Researcher: A methionine in a loop, close to a pair of cysteines, marks this site on a ferredoxin from Bacteroidota. The target sequence is: MAKPNPQLISAIERTVLKLQTGAPYEWGHMGACNCGNLAQELTKLTKGEIHQYAMQRHGDWNEQLIDYCPTSGYPMDLMISKMIDAGLSIDDLAHLERLSDQTILRQIPKERRDKMNQNSREDVILYMQTWANLLREKWIENQEISDALRVEKKLNQPALV

The starting design, a 91-residue minibinder, is: SESEEERRARRAYRLFLRLLREVRREHPGYSREEAILMAYGRLLVRLGFTPMEIHIGLFDLRQRIRRRIVRIDPAFLRELSREFFGGYAAQ

This is the structural model for those sequences.
Amino acid sequence: MAKPNPQLISAIERTVLKLQTGAPYEWGHMGACNCGNLAQELTKLTKGEIHQYAMQRHGDWNEQLIDYCPTSGYPMDLMISKMIDAGLSIDDLAHLERLSDQTILRQIPKERRDKMNQNSREDVILYMQTWANLLREKWIENQEISDALRVEKKLNQPALV
Amino acid sequence: SESEEERRARRAYRLFLRLLREVRREHPGYSREEAILMAYGRLLVRLGFTPMEIHIGLFDLRQRIRRRIVRIDPAFLRELSREFFGGYAAQ
């Protein structure tokens, strides 16, 4: 799971808000899927730019390998690289597409998580909001630990002898 | 004795090897790396991954190849499927 950071948490929450307010959602579509919507918030690529890259591969995905250089990896490698730079791991991205990170799912009641479906806008919203909440809780806990350590350091000032 | 995940990974590896043979026949000018990446992408299509998942997987494999830390064998494919995509074995 990604390390908590304010920019990532905010991007997830903005993605949730956009999905709640009717942003296009289509699982299996690069610009409108789970990762595609998050990518719009993290990389400043528009849905149209992401979709344009996907349209070059419409139909037979094998043509995508023909269109890229192994050393450059452009353009899908660029998008994914930017998401990695924002603090996501490869595992985070793969799990987001399938709503499958068990650390996140454990926060959802068993009866509800057993019915999770990545084709459901409502289920993606629930998963992503749960993820943002979990990251925020960990971020706050980390800040409290850091504050406590700073106070302890001040109280343990060297003897002035 | 063999788990369902291990059986699925072995089937995926056999399918990968078949796809790699097909890619090399169809594209004799591809480098070894290009052929492997094409065959892996075809495998992910056959296994039902989305275009985004395929690109994530190809990105990861490409980075591993560039670092020269990857041998493509059944253990690698089983690990990649299990950990990365929730994969062929995980649903």
């Amino acid at each position: 799971m990604a390390k908590p950071n304010p920019q990532l948490i905010s991007a997830i929450e903005r993605t949730v808000l956009k999905l709640q307010t009717g942003a296009p959602y289509e699982w299996g579509h690069m610009g409108a899927c789970n990762c595609g919507n998050l990518a719009q918030e993290l990389t400043k690529l528009t849905k149209g730019e992401i979709h344009q890259y996907a349209m070059q591969r419409h139909g037979d995905w094998n043509e995508q390998l023909i269109d890229y250089c192994p050393t450059s990896g452009y353009p899908m490698d660029l998008m994914i690289s930017k998401m990695i730079d924002a603090g996501l791991s490869i595992d985070d991205l793969a799990h987001l597409e399938r709503l499958s990170d068990q650390t996140i799912l454990r926060q959802i009641p068993k009866e509800r998580r057993d019915k999770m479906n990545q084709n459901s806008r409502e289920d993606v919203i629930l998963y992503m909001q749960t993820w943002a909440n979990l990251l925020r809780e960990k971020w706050i806990e980390n800040q409290e630990i850091s504050d406590a350590l700073r106070v302890e350091k001040k109280l343990n000032q060297p003897a002035l002898v | 004795s063999e788990s369902e995940e291990e059986r699925r990974a072995r089937r995926a590896y056999r399918l990968f090897l078949r796809l790699l043979r097909e890619v090399r026949r169809e594209h004799p000018g591809y480098s070894r790396e290009e052929a492997i990446l094409m065959a892996y992408g075809r495998l992910l299509v056959r296994l039902g991954f989305t275009p985004m998942e395929i690109h994530i997987g190809l990105f990861d494999l490409r980075q591993r190849i560039r670092r020269r830390i990857v041998r493509i064998d059944p253990a690698f494919l089983r690990e990649l499927s299990r950990e990365f995509f929730g994969g062929y074995a995980a649903q």

How do they meet?

Modeller: The structures and outcomes here are all computed, not measured. The binder's third helix makes most of the contact, with M52 against that methionine, target M30, and cysteines C33 and C35. Each variant is compared with the parent, the best design so far, and is carried forward only if it ranks higher.

Researcher: What does M52->G + F84->H do?

Modeller: It ranks far lower, with no reliable pose. Glycine removes the side chain lying against the target's cysteines, and histidine puts a polar ring where F84 in helix 4 meets target I90 and A94. Either could cost hydrophobic packing.

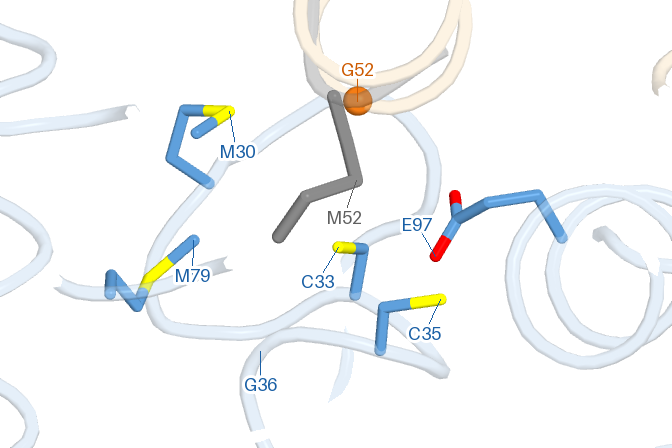
M52->G overlaid on the parent's pose near target M30, C33 and C35, with the old side chain gray, the new orange and target residues blue. In every panel, a dashed line is a polar contact in that particular model; only those that persist from model to model count as bonds in the text.

Researcher: And R62->A + E83->Q?

Modeller: Binding is predicted to suffer greatly, and the pose is uncertain. R62 in helix 3 forms a salt bridge with target D77 and a hydrogen bond with Y68, which alanine cannot do. E83 only grazes the target, so R62 is the likelier cause.

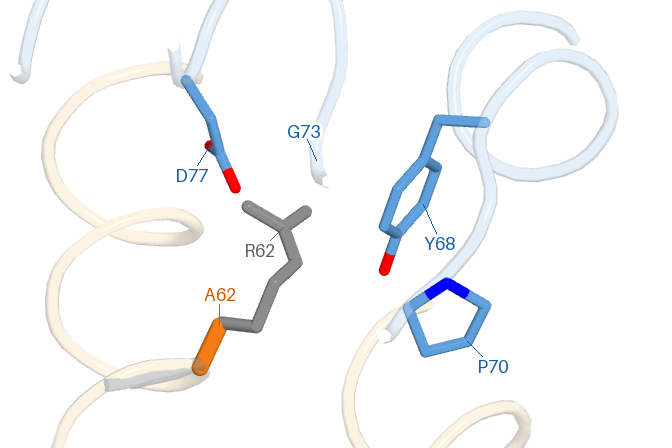
R62->A overlaid on the parent's pose near target Y68, P70 and D77.

Researcher: What about Y30->W + H55->W + R64->E?

Modeller: It ranks lower. In helix 3, W55 trades histidine's hydrogen bond to target Q64 for one to D77 and packs more widely, but the binder shifts and F59 leaves target I90. Neither W30 nor E64 makes lasting contact, and the cause is unresolved.

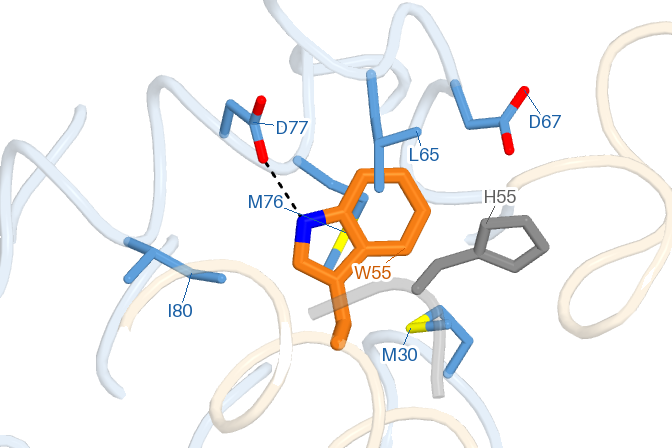
H55->W near target M30, M76, D77 and I80, with the old binder overlaid on the new pose.

Researcher: S81->H alone, in helix 4?

Modeller: The ranking is essentially unchanged. Neither side chain engages the target, and the starting design remains the parent.

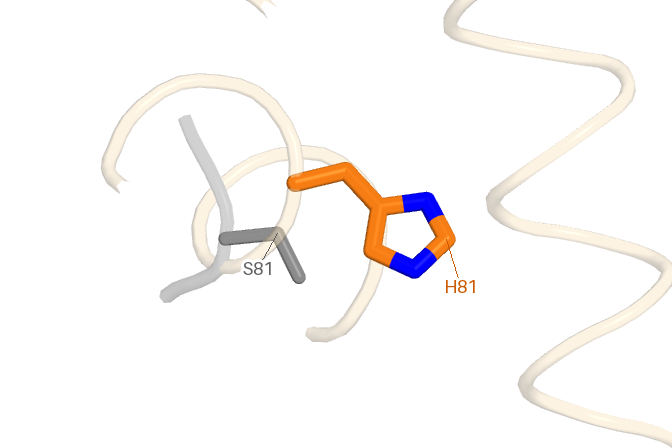
S81->H, with no target residue close enough to draw.

Researcher: Take M52->F + E53->R + F59->L + R62->E, all in helix 3.

Modeller: That ranks far lower and yields no dependable pose. E53 pairs with target R98, and R62 with target D77, so both charge reversals plausibly turn attraction into repulsion. The two hydrophobic swaps may also contribute.

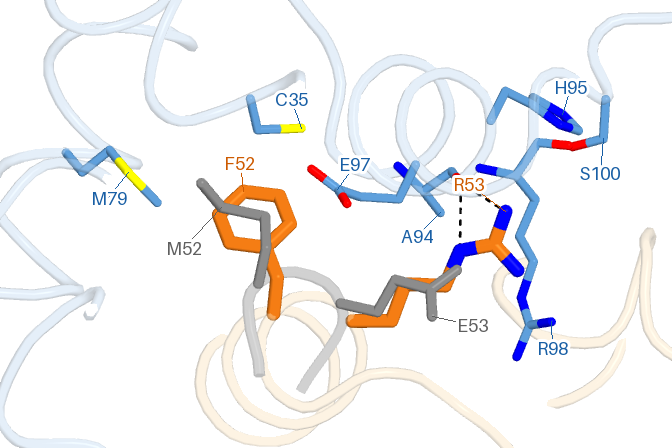
M52->F + E53->R near target C35, E97 and R98.

Researcher: How does Y30->E + E53->P + H55->K + R62->Y fare?

Modeller: It is predicted to impair binding severely, leaving the pose unsettled. The side chains forming those salt bridges are gone, lysine brings charge toward target M30 and M76, and proline may distort the helix.

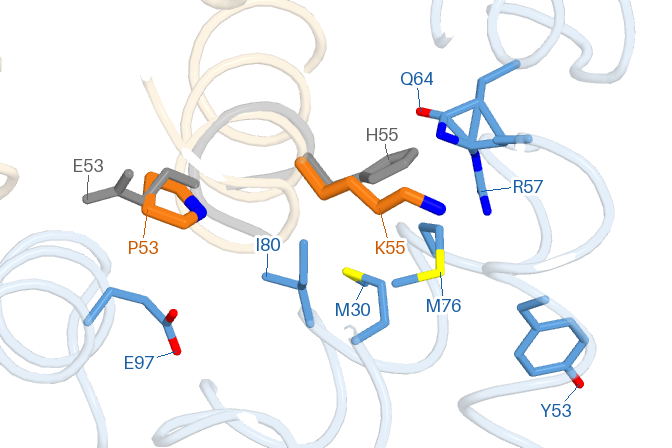
H55->K + E53->P overlaid on the parent's pose near target M30, M76 and E97.

Researcher: And T50->N + G86->A?

Modeller: This ranks higher and becomes the parent. In the loop before helix 3, T50 rests on target W27 and G28. Asparagine keeps W27 and adds a hydrogen bond to E97, a good use of its amide. A86 only brushes target H95 but may steady helix 4, so either swap could help.

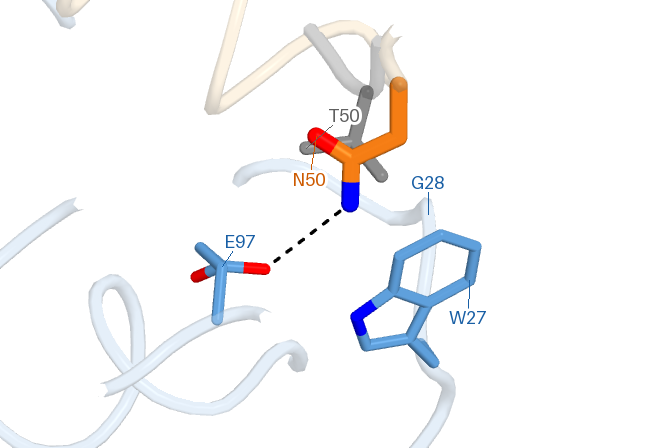
T50->N beside target W27, G28 and E97.

Researcher: What comes of V45->L + H55->W + I56->L + I69->G?

Modeller: Binding is predicted to improve, and all four carry forward. In a shifted pose, W55 keeps histidine's contact with target M30 and M76, reaches I80 and hydrogen-bonds to D77. Its large ring and NH seem suited to a hydrophobic patch with an acidic edge, though the earlier W55 variant shows that this guarantees nothing. L56 adds target I80 to I90 and L93, while positions 45 and 69 stay off the interface.

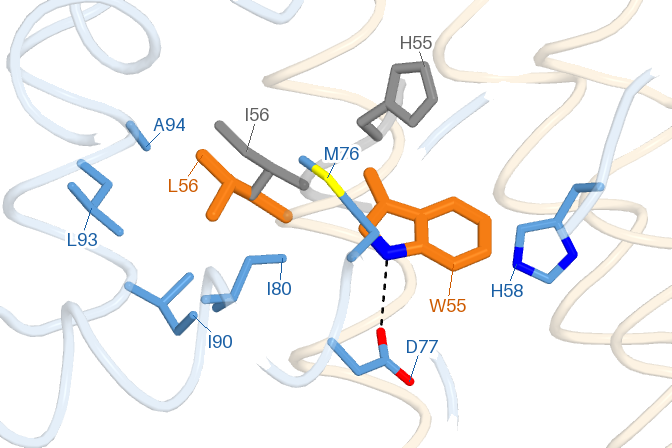
H55->W + I56->L among target M76, D77, I80, I90 and L93.

Researcher: M38->W + V70->I + S81->H?

Modeller: It ranks higher, giving a new parent. None of these positions holds a contact before or after. Binder F49 picks up target R98, but the contacts do not really explain the gain.

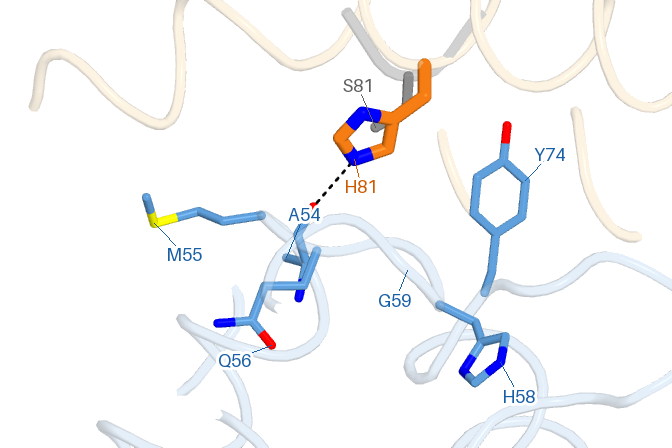
S81->H with target M55, H58 and Y74 nearby.

Researcher: What happens with W55->R + L56->N + F59->K + Y88->N?

Modeller: The ranking falls steeply, and no credible pose emerges. Side chains covering target M30, M76, I80, I90 and L93 become polar or charged, and burying such groups there is probably costly.

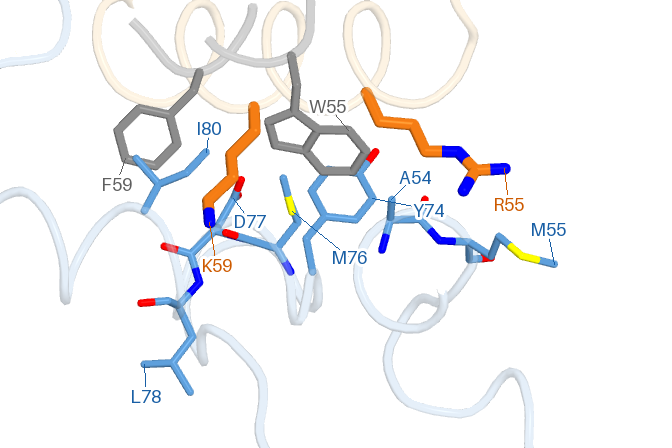
W55->R + F59->K overlaid on the parent's pose near target M76, D77 and I80.

Researcher: How about M52->W + R62->N + R78->G?

Modeller: It ranks far lower. W52 keeps methionine's partners and reaches target G36, A39 and M83, but the binder moves and N50 loses a hydrogen bond to the backbone of target W27. N62 also gives up the D77 salt bridge. Wider contact at one position need not mean a better fit overall.

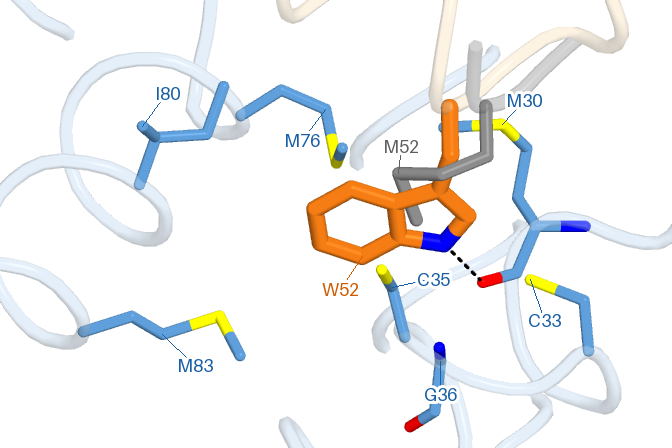
M52->W among target M30, C33, C35 and M83.

Researcher: And L56->M by itself?

Modeller: A large loss of binding is predicted. Methionine keeps target I80 and L93 and adds C35, yet binder M52, E53 and F59 lose packing against E97, R98 and I90, respectively. The longer, unbranched chain apparently unsettles its neighbours, so shape seems to matter as well as hydrophobicity.

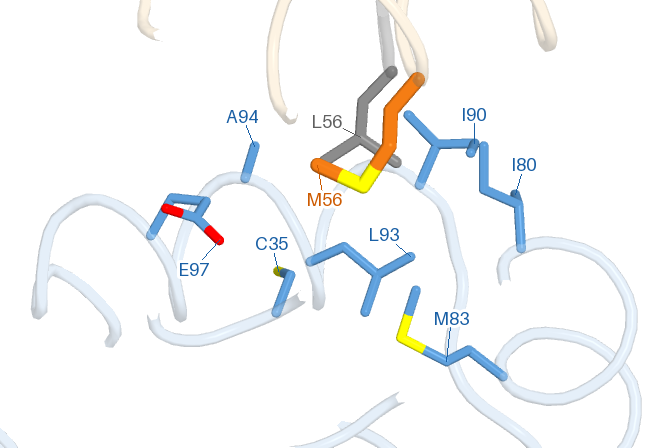
L56->M among target C35, I80 and L93.

Researcher: What of P51->G + F59->M + H81->F + Y88->W?

Modeller: This variant ranks far lower. It adopts a different pose, where G51 lacks proline's packing on target G28 and M30, and W88 leaves M30 too. Of F59's partners, target D77, I80 and I90, methionine retains only I80. The blame cannot be divided.

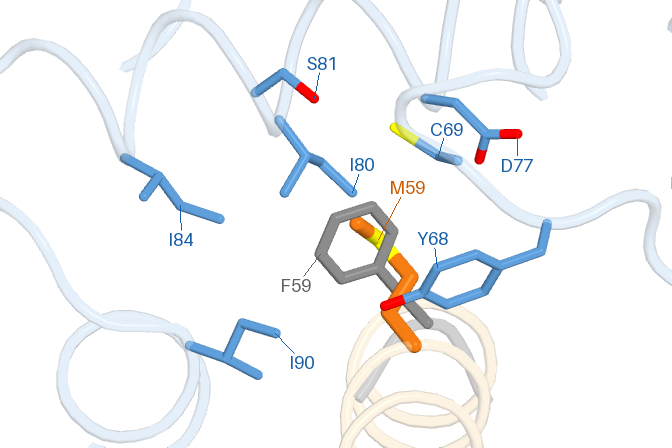
F59->M near target D77, I80 and I90.

Researcher: Consider F59->V + R62->M + R66->Y.

Modeller: Predicted binding is much weaker, with no trustworthy pose. Valine is probably too short to cover F59's patch, and methionine has no charge to offer target D77. R66 has no stable contact to lose in this parent.

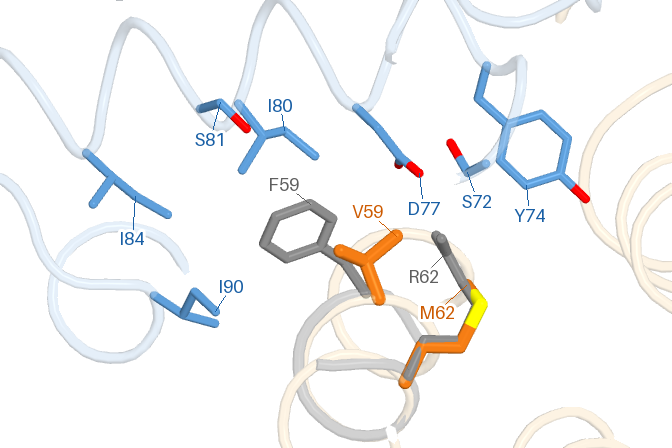
F59->V + R62->M overlaid on the parent's pose near target D77, I80 and I90.

Researcher: And F59->L + L77->W?

Modeller: It ranks far lower. L59 holds only target I80, and W55 loses its hydrogen bond to target D77. Binder W77 in helix 4 scarcely reaches the target, so the missing phenyl ring is the likelier explanation.

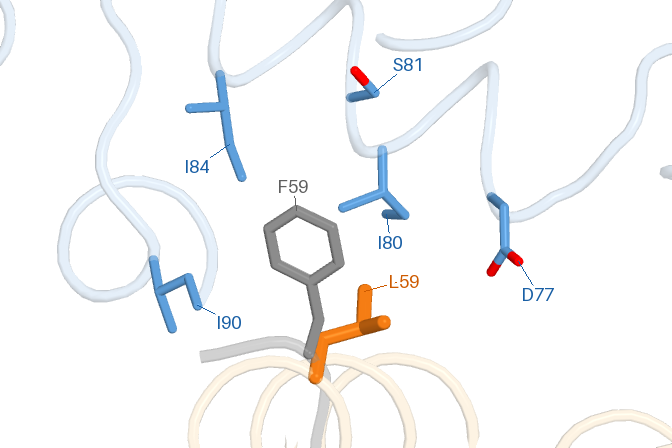
F59->L near target D77, I80 and I90.

Researcher: What does Y30->W do alone, in a binder loop?

Modeller: It is predicted to improve binding and joins the parent. Neither ring holds on to the target, but the pose shifts: binder Q91 gains a hydrogen bond to target H29, while F49 leaves R98. The effect appears indirect.

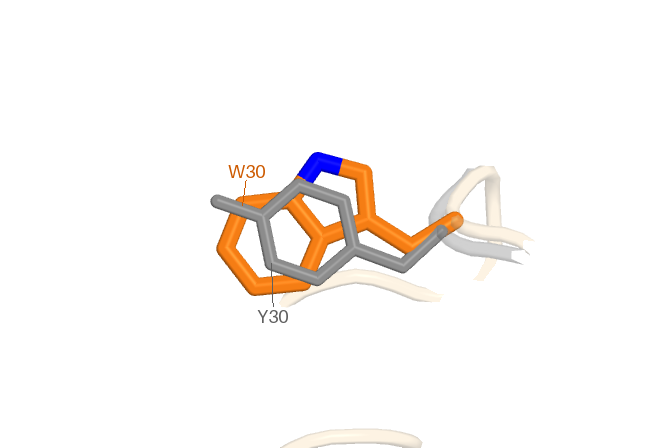
Y30->W with the old binder overlaid on the new pose and no target residue close enough to draw.

Researcher: How does E53->W + L56->Y + Y88->L rank?

Modeller: Far lower, and without a convincing pose. Tryptophan cannot replace E53's salt bridge to target R98, and tyrosine may crowd leucine's place beside I80 and L93. Y88 has only a glancing contact to lose.

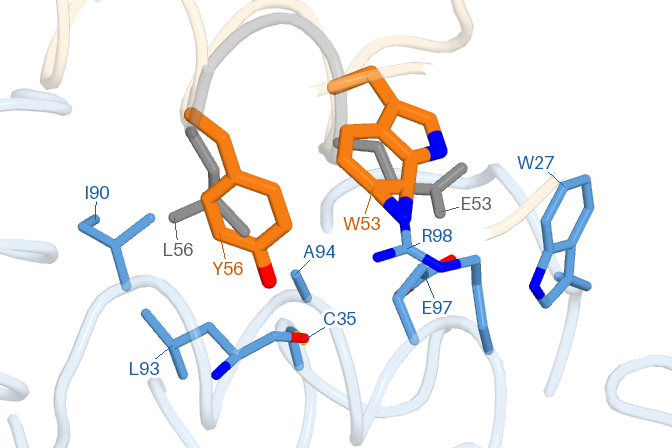
L56->Y + E53->W near target L93, E97 and R98.

Researcher: And M52->D + R82->L?

Modeller: The pair is predicted to impair binding heavily, and the pose is in doubt. Aspartate would put a negative charge where methionine meets target C33, C35, M76 and the acidic E97. Changing R82, which lies against target I66, may matter too.

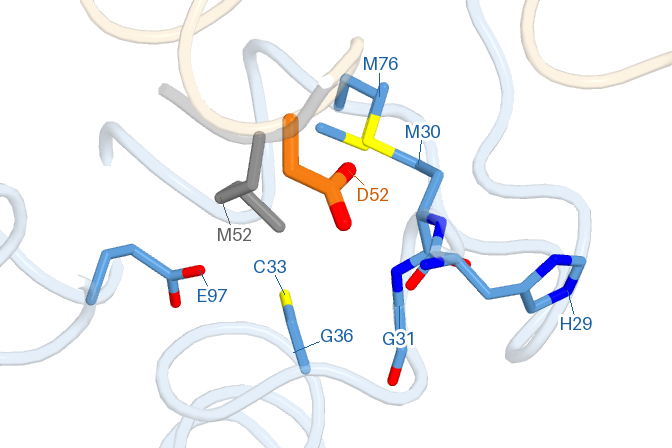
M52->D overlaid on the parent's pose near target C33, M76 and E97.

Researcher: Which design is best overall?

Modeller: The one carrying Y30->W + M38->W + V45->L + T50->N + H55->W + I56->L + I69->G + V70->I + S81->H + G86->A. It ranks far higher than the start, and its interface is predicted with confidence. Its sequence is: SESEEERRARRAYRLFLRLLREVRREHPGWSREEAILWAYGRLLLRLGFNPMEIWLGLFDLRQRIRRRGIRIDPAFLRELHREFFAGYAAQ

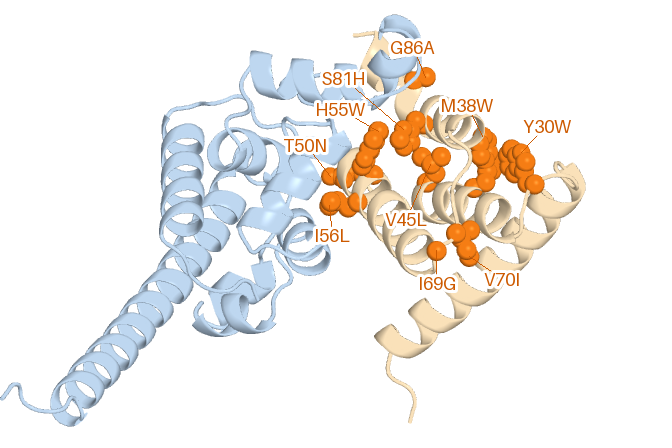
The whole final complex, with the target pale blue, the binder pale orange and side chains that differ from the start as orange spheres.

Researcher: So what does this target want from a binder?

Modeller: The predictions favor a closely fitted hydrophobic face on helix 3: flexible M52 by the target's cysteines, large W55 over M30, M76 and I80, branched L56 against I80 and L93, and aromatic F59 across I80, I84 and I90.

Around that face they favor matched polar groups: the amide of N50 for target E97 and the W27 backbone, acidic E53 for R98, and basic R62 for D77. At the margins, binder P51 and F85 rest on target M30, while H81 and Q91 hydrogen-bond to D67 and H29.

They disfavor charge in the hydrophobic face, removing or reversing the salt bridges, a smaller side chain at 59, and methionine at 56. Only that last swap is isolated, so the other warnings are inferred from combinations.